# Designing an antibody Fv against a Trm112p-domain-containing protein

The target was a Trm112p-domain-containing protein from Agaricomycetes: MVRLITHNILACHAKGCTSNNFPLQFQDVSIELREAEFNADFLRGFLPRLEWPALVGAARQLGDTSLPEEQPEMIDDEFLQKLHHVLLEIHVEEGAMVCPNCKHVYPISNGIPNMLLAEHEIG

The starting heavy and light chains, each numbered sequentially, were: VH: DVKLVESGGGLVKPGGSLKLSCAASGFTFSDYSMSWVRQTPEKRLEWVAIIAQGNGGKYYSDSVKGRFTISRDNAKNTLYLQMSSLKSEDTAMYYCTRLPPDYDSPDYKVYWGQGTSVTVSS VL: DIQMTQSPASLSASVGETVTITCRASGNIGKELAWYQQKQGKSPQLLVYNANNLADGVPSRFSGSGSGTQYSLKINSLQPEDFGSYYCQHYYKLPYTFGGGTKLEIK

The predicted pose of the binder on its target:
């Protein structure tokens, strides 16, 4: 299932696409909301691994504007609850992710992104 | 002035289809998430569907998922709701809403149109 | 989903009285709560946003308060034009659910 925790590490891998290839841009997507178990320790530990501007931009594309533009210095429970929801509870079920550089399209069907490349697209 | 004008409501038989429109003016349409909210004859307010700014993500309530499609035409400043497989419980006043801008806006106002009536009856 | 429980469902009061309507959220909504007034035949109109901020043009006899899961709308010195229905709605996370409404009737 495509969640923003996964999206935050996905870059285009088409042949020759080596700059401006992250983050992938959502196009014509539909969303499901599914509750996940909240774990403050996991979220605190994961924060340093996040590409924050990419997360905020992707959340806005999915209609969630609750995260601050800059990662906050003080982490409280309200922030962690919003982060939890954005990272783990929004599921992209249908649509596509599109490379901002080369415009390659990675379809999403039944929550599964097709990250496979055709033979001519591999270096 | 922000202005939202709904149209396309009417009387329809169960199983039928309708397409609602919402003409928007007074703001940069593509910068805002838009939604449909309905009010039942019992006066309960229920959200129906939300479409994010630009051509972003679409969310549907469980009661309409698979039957309704929200869409927007940013060139025409118009929000749509395509309704199909209509049921008697879809009878309601349907409101178009403009949701607040992103979190860096100090103004979290929701704007409402005047509504369009949908009646699903034999 | 966060559920909003609004009370009372109906309320009668005289002009000049003070009334309070409450909403309880099933989880913390961080003051991301709006109050709406709906007069018969009209769309809902925003009264209060972010729990305690009055929308433009709303009389100061209206006030909102609360935090966490408990929120209130207070109307001081009730006026004849205040009758109608009142709804709370949270916008903390999707879906943005509404309270069941309160019908306010003037005696």
């Amino acid at each position: 299932m495509v969640r923003l925790i996964t999206h935050n590490i996905l870059a285009c891998h088409a042949k020759g696409c080596t700059s401006n290839n992250f983050p992938l841009q959502f196009q014509d997507v539909s969303i499901e909301l599914r509750e996940a178990e909240f774990n403050a320790d996991f979220l605190r530990g994961f924060l340093p691994r996040l590409e924050w501007p990419a997360l905020v931009g992707a959340a806005r594309q999915l209609g969630d504007t609750s995260l601050p533009e800059e990662q906050p210095e003080m982490i409280d429970d309200e922030f962690l609850q919003k982060l939890h929801h954005v990272l783990l509870e929004i599921h992209v079920e249908e649509g596509a992710m599109v490379c901002p550089n080369c415009k390659h399209v990675y379809p999403i069907s039944n929550g599964i992104p097709n990250m496979l490349l055709a033979e001519h697209e591999i270096g | 002035d922000v202005k939202l004008v709904e149209s396309g409501g009417g009387l329809v038989k169960p199983g039928g289809s309708l397409k609602l429109s919402c003409a928007a003016s007074g703001f940069t349409f593509s910068d805002y998430s838009m939604s449909w909210v309905r009010q039942t004859p019992e006066k309960r307010l229920e959200w129906v569907a939300i479409i994010a700014q630009g051509n972003g993500g679409k969310y549907y309530s469980d009661s309409v998922k698979g039957r309704f499609t929200i869409s927007r035409d940013n060139a025409k400043n118009t929000l749509y709701l395509q309704m199909s497989s209509l049921k008697s419980e879809d009878t309601a006043m349907y409101y178009c809403t403009r949701l607040p801008p992103d979190y860096d806006s100090p103004d979290y106002k929701v704007y409402w149109g005047q509504g369009t009536s949908v009646t699903v009856s034999s | 989903d966060i559920q909003m429980t609004q009370s009372p469902a109906s309320l009668s009061a005289s002009v000049g009285e003070t009334v309070t309507i409450t909403c309880r959220a099933s989880g913390n909504i961080g003051k991301e709560l709006a109050w709406y007034q709906q007069k018969q035949g009209k769309s809902p109109q925003l009264l209060v946003y972010n729990a305690n901020n009055l929308a433009d043009g709303v009389p100061s006899r209206f006030s909102g308060s609360g935090s966490g899961t408990q929120y209130s709308l207070k109307i001081n010195s009730l006026q004849p034009e205040d009758f109608g229905s009142y709804y709370c709605q949270h916008y903390y996370k999707l879906p943005y659910t509404f309270g069941g409404g309160t019908k306010l009737e003037i005696k």

All structures and binding effects were computed, not measured.

## Heavy Q53L and P101K

Heavy Q53L with P101K left the predicted hold on the target far looser. Heavy Gln53 had only grazed the target's Arg60, and heavy Pro101 its Thr65. The candidate could not be placed reliably, and such faint contacts did not explain the loss.

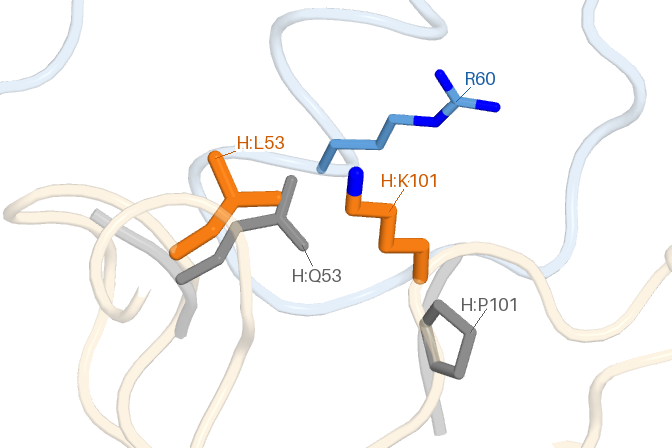
Heavy Q53L and P101K near the target's Arg60, with old side chains gray, new ones orange and target residues blue. In every panel, a dashed line is a polar contact in that particular model; the discussion ignores those that don't recur across predictions.

## Heavy A52I and light P95I

With heavy A52I and light P95I, affinity was expected to fall. Heavy Ala52 had rested against the target's Leu62, while light Pro95 skimmed its Leu33. No dependable binding arrangement emerged; a branched side chain may have been too bulky at heavy 52.

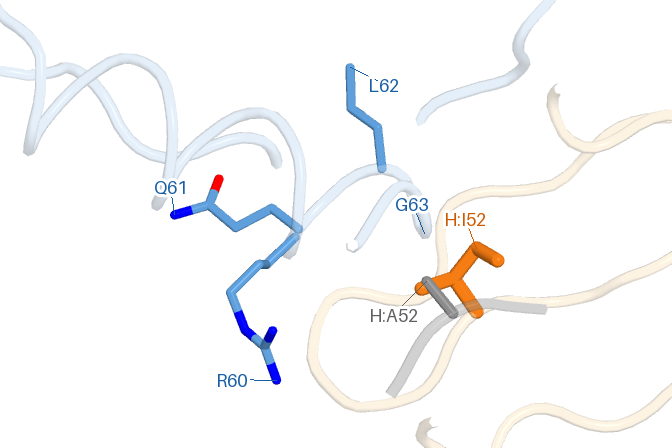
Heavy A52I beside the target's Arg60, Gln61, Leu62 and Gly63.

## Heavy G57S and Y59F

The heavy G57S and Y59F candidate was predicted to bind far less strongly. Heavy Gly57 had made a backbone hydrogen bond with the target's Gln61, and heavy Tyr59 had lain against its Ile31 and Leu33. The new placement was uncertain. Serine may have disfavored a backbone shape that glycine allowed, though the lost tyrosine hydroxyl could also have mattered.

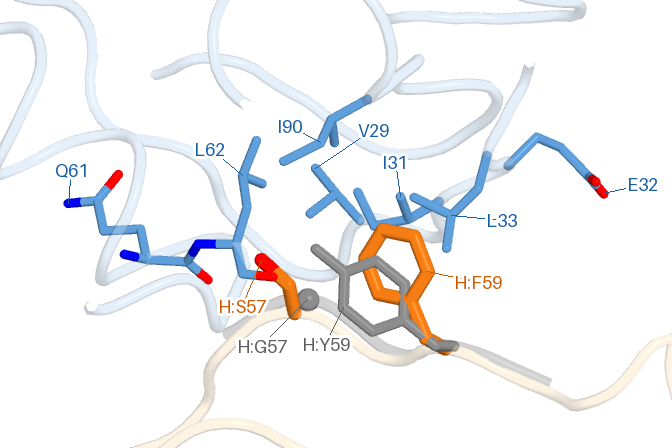
Heavy G57S and Y59F, laid onto the earlier design's pose, near the target's Ile31, Leu33 and Gln61.

## Heavy Y103Q and light L94M

In silico, heavy Y103Q with light L94M improved affinity, and both changes were kept. Heavy Tyr103 had leaned on the target's Leu67 and Pro68, whereas glutamine settled against Ser66, a polar loop residue that plausibly suited it. Light Leu94 had only brushed the target's Leu33 and His85, while the more flexible methionine lay against its Gly63. Either change could have driven the gain.

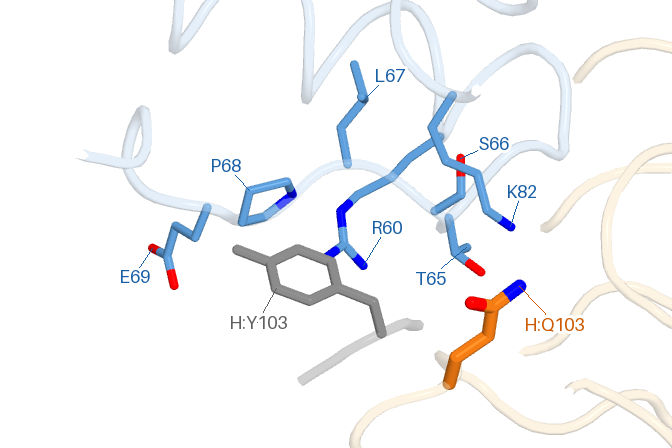
Heavy Y103Q beside the target's Thr65, Ser66, Leu67 and Pro68.

## Heavy P101K

Heavy P101K alone registered as a predicted affinity gain and joined the best design so far. Proline had grazed the target's Thr65, and lysine came only marginally into contact with Thr65 and Arg60, so the contacts offered no explanation. Removing proline may have freed the CDR-H3 backbone. The result also cast suspicion on Q53L in the first candidate, although the background had since changed.

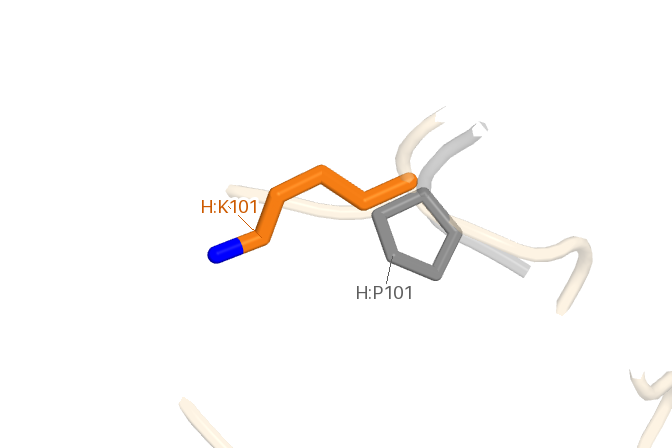
Heavy P101K, with no target residue close enough to be drawn.

## Heavy K58V and D102W

Heavy K58V with D102W loosened the modelled hold relative to the best design so far. Heavy Val58 preserved lysine's backbone hydrogen bonds to the target's strand at Val29 and Ile31, and added contact with Ser30. Heavy Trp102 lay against the target's Thr65 but gave up aspartate's salt bridge to Arg60, a plausible cost. Heavy Lys65 also stopped packing against the target's Glu32.

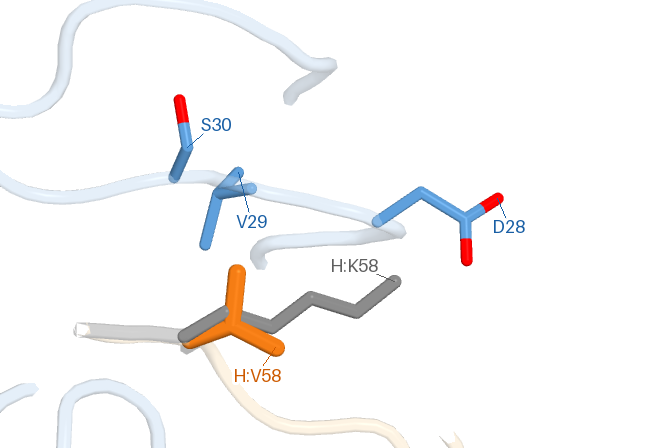
Heavy K58V beside the target's Asp28, Val29 and Ser30.

## Light G30K, Y92H and Y96R

With light G30K, Y92H and Y96R, affinity was expected to drop sharply. Light Tyr92 had sat against the target's helix at Glu78 and Lys82, with a backbone hydrogen bond to the latter. Light Gly30 and Tyr96 had merely skirted the target's Glu78 and Gly63, respectively. Added positive charge near a lysine may have hurt, but no trustworthy complex was available to show it.

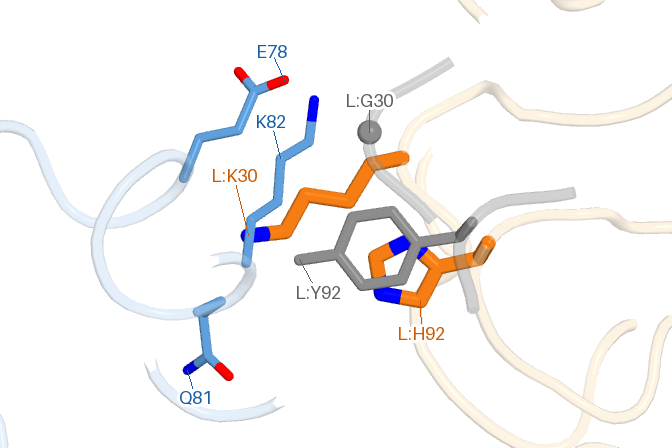
Light G30K and Y92H near the target's Glu78, Gln81 and Lys82.

## Heavy D104L with light E32I and Y92N

The candidate carrying heavy D104L, light E32I and light Y92N was predicted to bind less strongly. Heavy Asp104 had hardly reached the target's Thr65; leucine nestled against Ser66 and Pro68, and heavy Gln103 gained a hydrogen bond to Thr65. However, neither new light residue kept steady contact. Light Glu32's salt bridge to the target's Lys82 disappeared along with Tyr92's helix contacts, probably outweighing both those gains and the relief of repulsion from the target's Glu78.

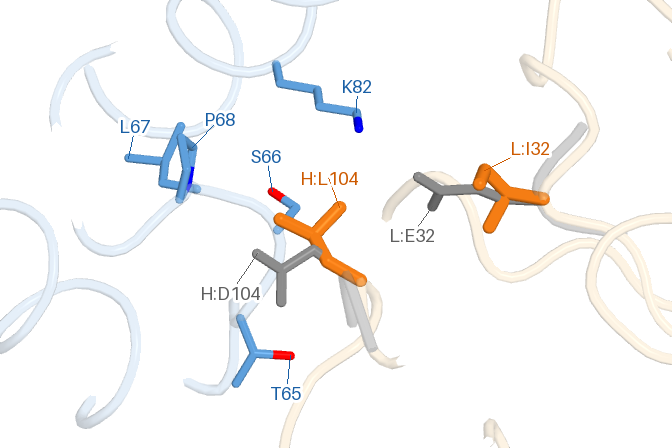
Heavy D104L and light E32I with the target's Ser66, Pro68 and Lys82.

## Heavy K58P with light Y92F and K93L

In silico, affinity declined steeply with heavy K58P, light Y92F and light K93L, and the binder's position became uncertain. Proline lacks an amide hydrogen, so it may have broken heavy 58's pairing with the target's strand. Leucine could not reproduce light Lys93's salt bridge to the target's Glu89, and light Phe92 lacked the hydroxyl that had faced its polar helix.

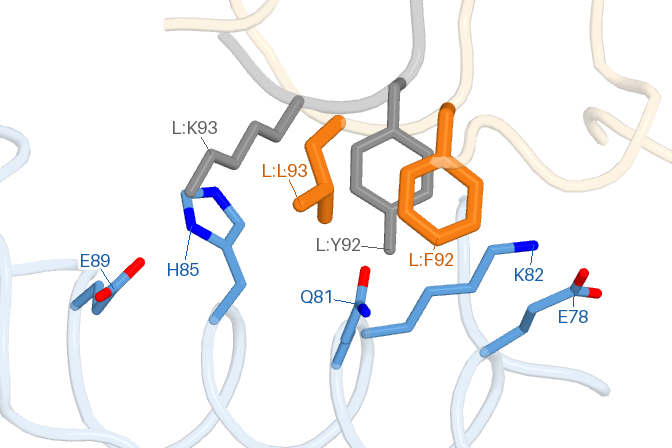
Light Y92F and K93L near the target's Glu78, Lys82, His85 and Glu89.

## Heavy A52L and Q53E

Heavy A52L with Q53E registered as a large predicted loss, without a credible bound arrangement. Glutamate at heavy 53 might have complemented the target's Arg60, which glutamine had only brushed. But, as with isoleucine earlier, enlarging heavy Ala52 may have crowded the target's Leu62.

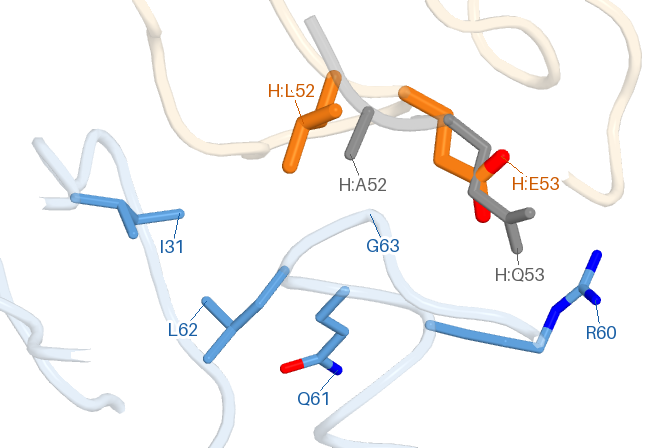
Heavy A52L and Q53E near the target's Arg60, Gln61 and Leu62.

## Heavy A52G and D102E with light E32Y

Heavy A52G and D102E with light E32Y left the predicted hold far tighter, and all were carried forward. Heavy Gly52 gave up alanine's contact with the target's Leu62 and only skimmed its neighbors, perhaps allowing a closer approach: heavy Gln53 now made a backbone hydrogen bond with the target's Arg60. The longer heavy Glu102 kept the Arg60 salt bridge and also lay along that side chain, despite nearing the target's like-charged Glu69.

Light Glu32 had paired with the target's Lys82 but sat unfavorably near its Glu78. Neutral tyrosine hydrogen-bonded to both and rested against Lys82. That lysine also gained a hydrogen bond from heavy Gln103 and a salt bridge from heavy Asp104. Light Tyr92 lost its packing there, as did heavy Lys65 on the target's Glu32. No single change could be credited.

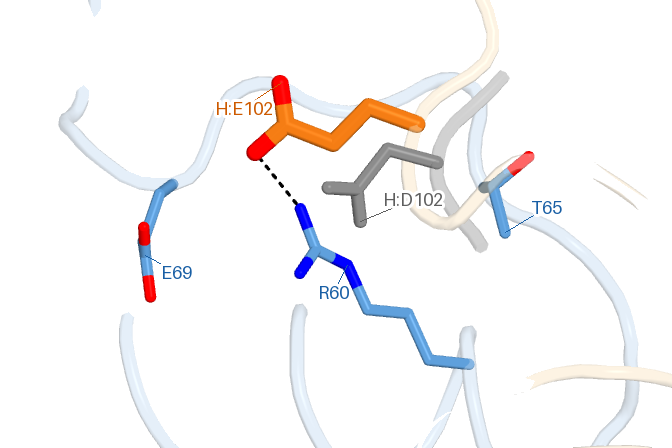
Heavy D102E with the target's Arg60, Thr65 and Glu69.

## Heavy Q53N, Y59Q and D104S

With heavy Q53N, Y59Q and D104S, affinity was expected to fall far below that of the best design so far. Heavy Asn53 retained the contacts with the target's Arg60 and added a hydrogen bond to Gln61's backbone, and other hydrogen bonds formed nearby. Yet heavy Gln59 kept only the target's Leu33, losing Ile31, and heavy Ser104 abandoned the Lys82 salt bridge. Heavy Glu102, heavy Gln103 and light Tyr32 also shed contacts. The new hydrogen bonds apparently could not compensate.

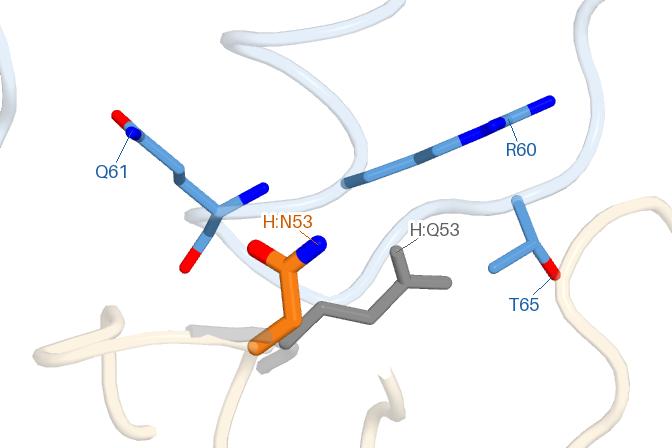
Heavy Q53N beside the target's Arg60, Gln61 and Thr65.

## Heavy Y59F with light Y32A and K93S

The candidate with heavy Y59F, light Y32A and light K93S was predicted to bind much less strongly. Heavy Phe59 still covered the target's Ile31 and Leu33, which pointed toward the light changes. Light Ala32 lost tyrosine's contacts with the target's Glu78 and Lys82, while light Ser93 still met His85 but forfeited the Glu89 salt bridge. Heavy Gln103 also traded hydrogen bonds to the target's Thr65 and Lys82 for packing against Thr65.

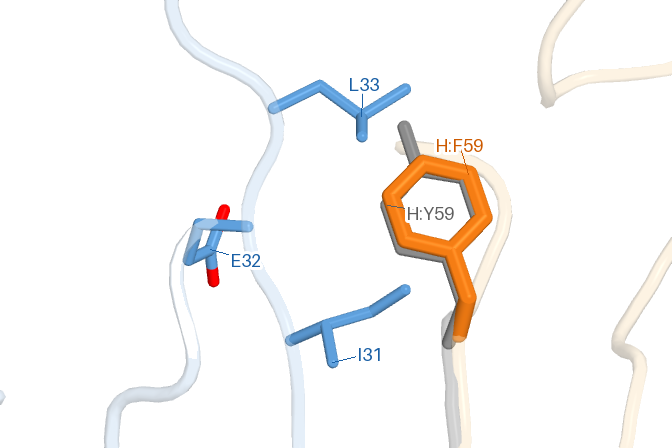
Heavy Y59F beside the target's Ile31, Glu32 and Leu33.

## Light Y92S, P95N and Y96N

In silico, light Y92S, P95N and Y96N were about on par with the best design so far, which was retained. By then light Tyr92, Pro95 and Tyr96 only grazed the target's Gln81, Leu33 and Gly63, respectively, so there was probably little to lose. Of their replacements, only Asn95 kept its faint contact. Light Met94 gained contact with the target's Ile31, while heavy Gln103 lost its hydrogen bond to Lys82.

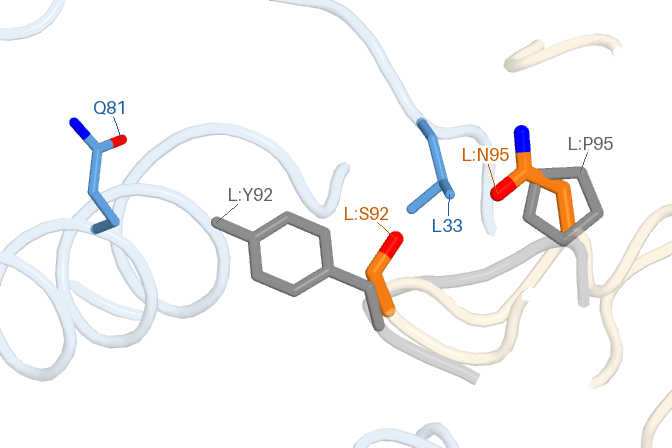
Light Y92S and P95N near the target's Gln81 and Leu33.

## Heavy Y59I

Heavy Y59I registered as a predicted affinity loss and was not kept. Tyrosine had spanned the target's Ile31 and Leu33, whereas isoleucine reached only Ile31. Since glutamine had also covered just one and phenylalanine both, this patch seemed to need the breadth of an aromatic ring.

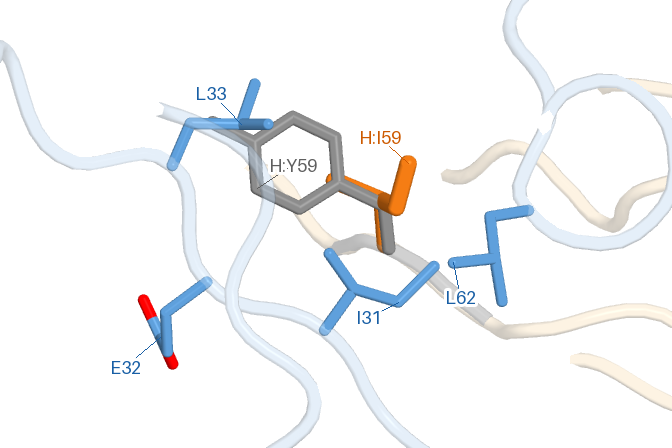
Heavy Y59I with the target's Ile31, Glu32, Leu33 and Leu62.

## The resulting design

The best design overall carried heavy A52G, P101K, D102E and Y103Q with light E32Y and L94M. It was predicted to bind far more strongly than the start, through a confidently modelled interface.

Its sequences were: VH: DVKLVESGGGLVKPGGSLKLSCAASGFTFSDYSMSWVRQTPEKRLEWVAIIGQGNGGKYYSDSVKGRFTISRDNAKNTLYLQMSSLKSEDTAMYYCTRLPKEQDSPDYKVYWGQGTSVTVSS VL: DIQMTQSPASLSASVGETVTITCRASGNIGKYLAWYQQKQGKSPQLLVYNANNLADGVPSRFSGSGSGTQYSLKINSLQPEDFGSYYCQHYYKMPYTFGGGTKLEIK

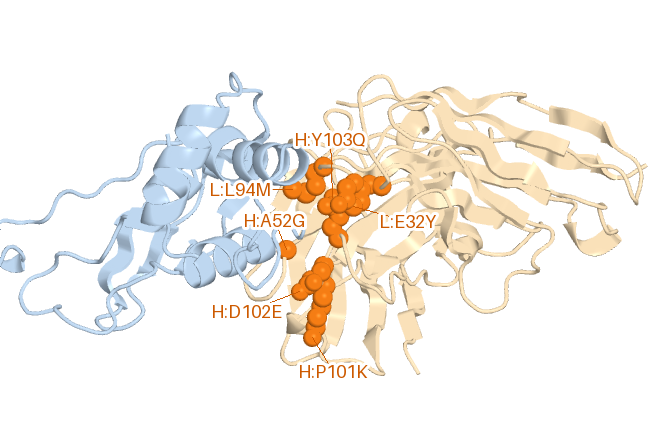
The whole final complex, with the target pale blue, the binder pale orange and side chains that differ from the start as orange spheres.

## What the predictions favored

Along the target's strand, the predictions favored backbone pairing from heavy 58 to Val29 and Ile31, tyrosine at heavy 59 over Ile31 and Leu33, and heavy Lys65 opposite Glu32. Around its Arg60 and Gln61, they favored glycine at heavy 52 and 57, heavy Gln53 and an acidic heavy 102. The following loop suited polar heavy Gln103 and flexible light Met94, with lysine preferred to proline at heavy 101.

The target's helix from Glu78 to Glu89 suited neutral, hydrogen-bonding light Tyr32 between Glu78 and Lys82, acidic heavy Asp104 against Lys82, and basic light Lys93 at His85 and Glu89. Light 92, 95 and 96 tolerated small polar residues in the final background.

The predictions argued against bulk at heavy 52, proline at heavy 58, a nonaromatic heavy 59, and giving up the salt bridges to the target's Arg60, Lys82 or Glu89. Apart from heavy P101K and Y59I, these preferences were inferred from changes made in combination.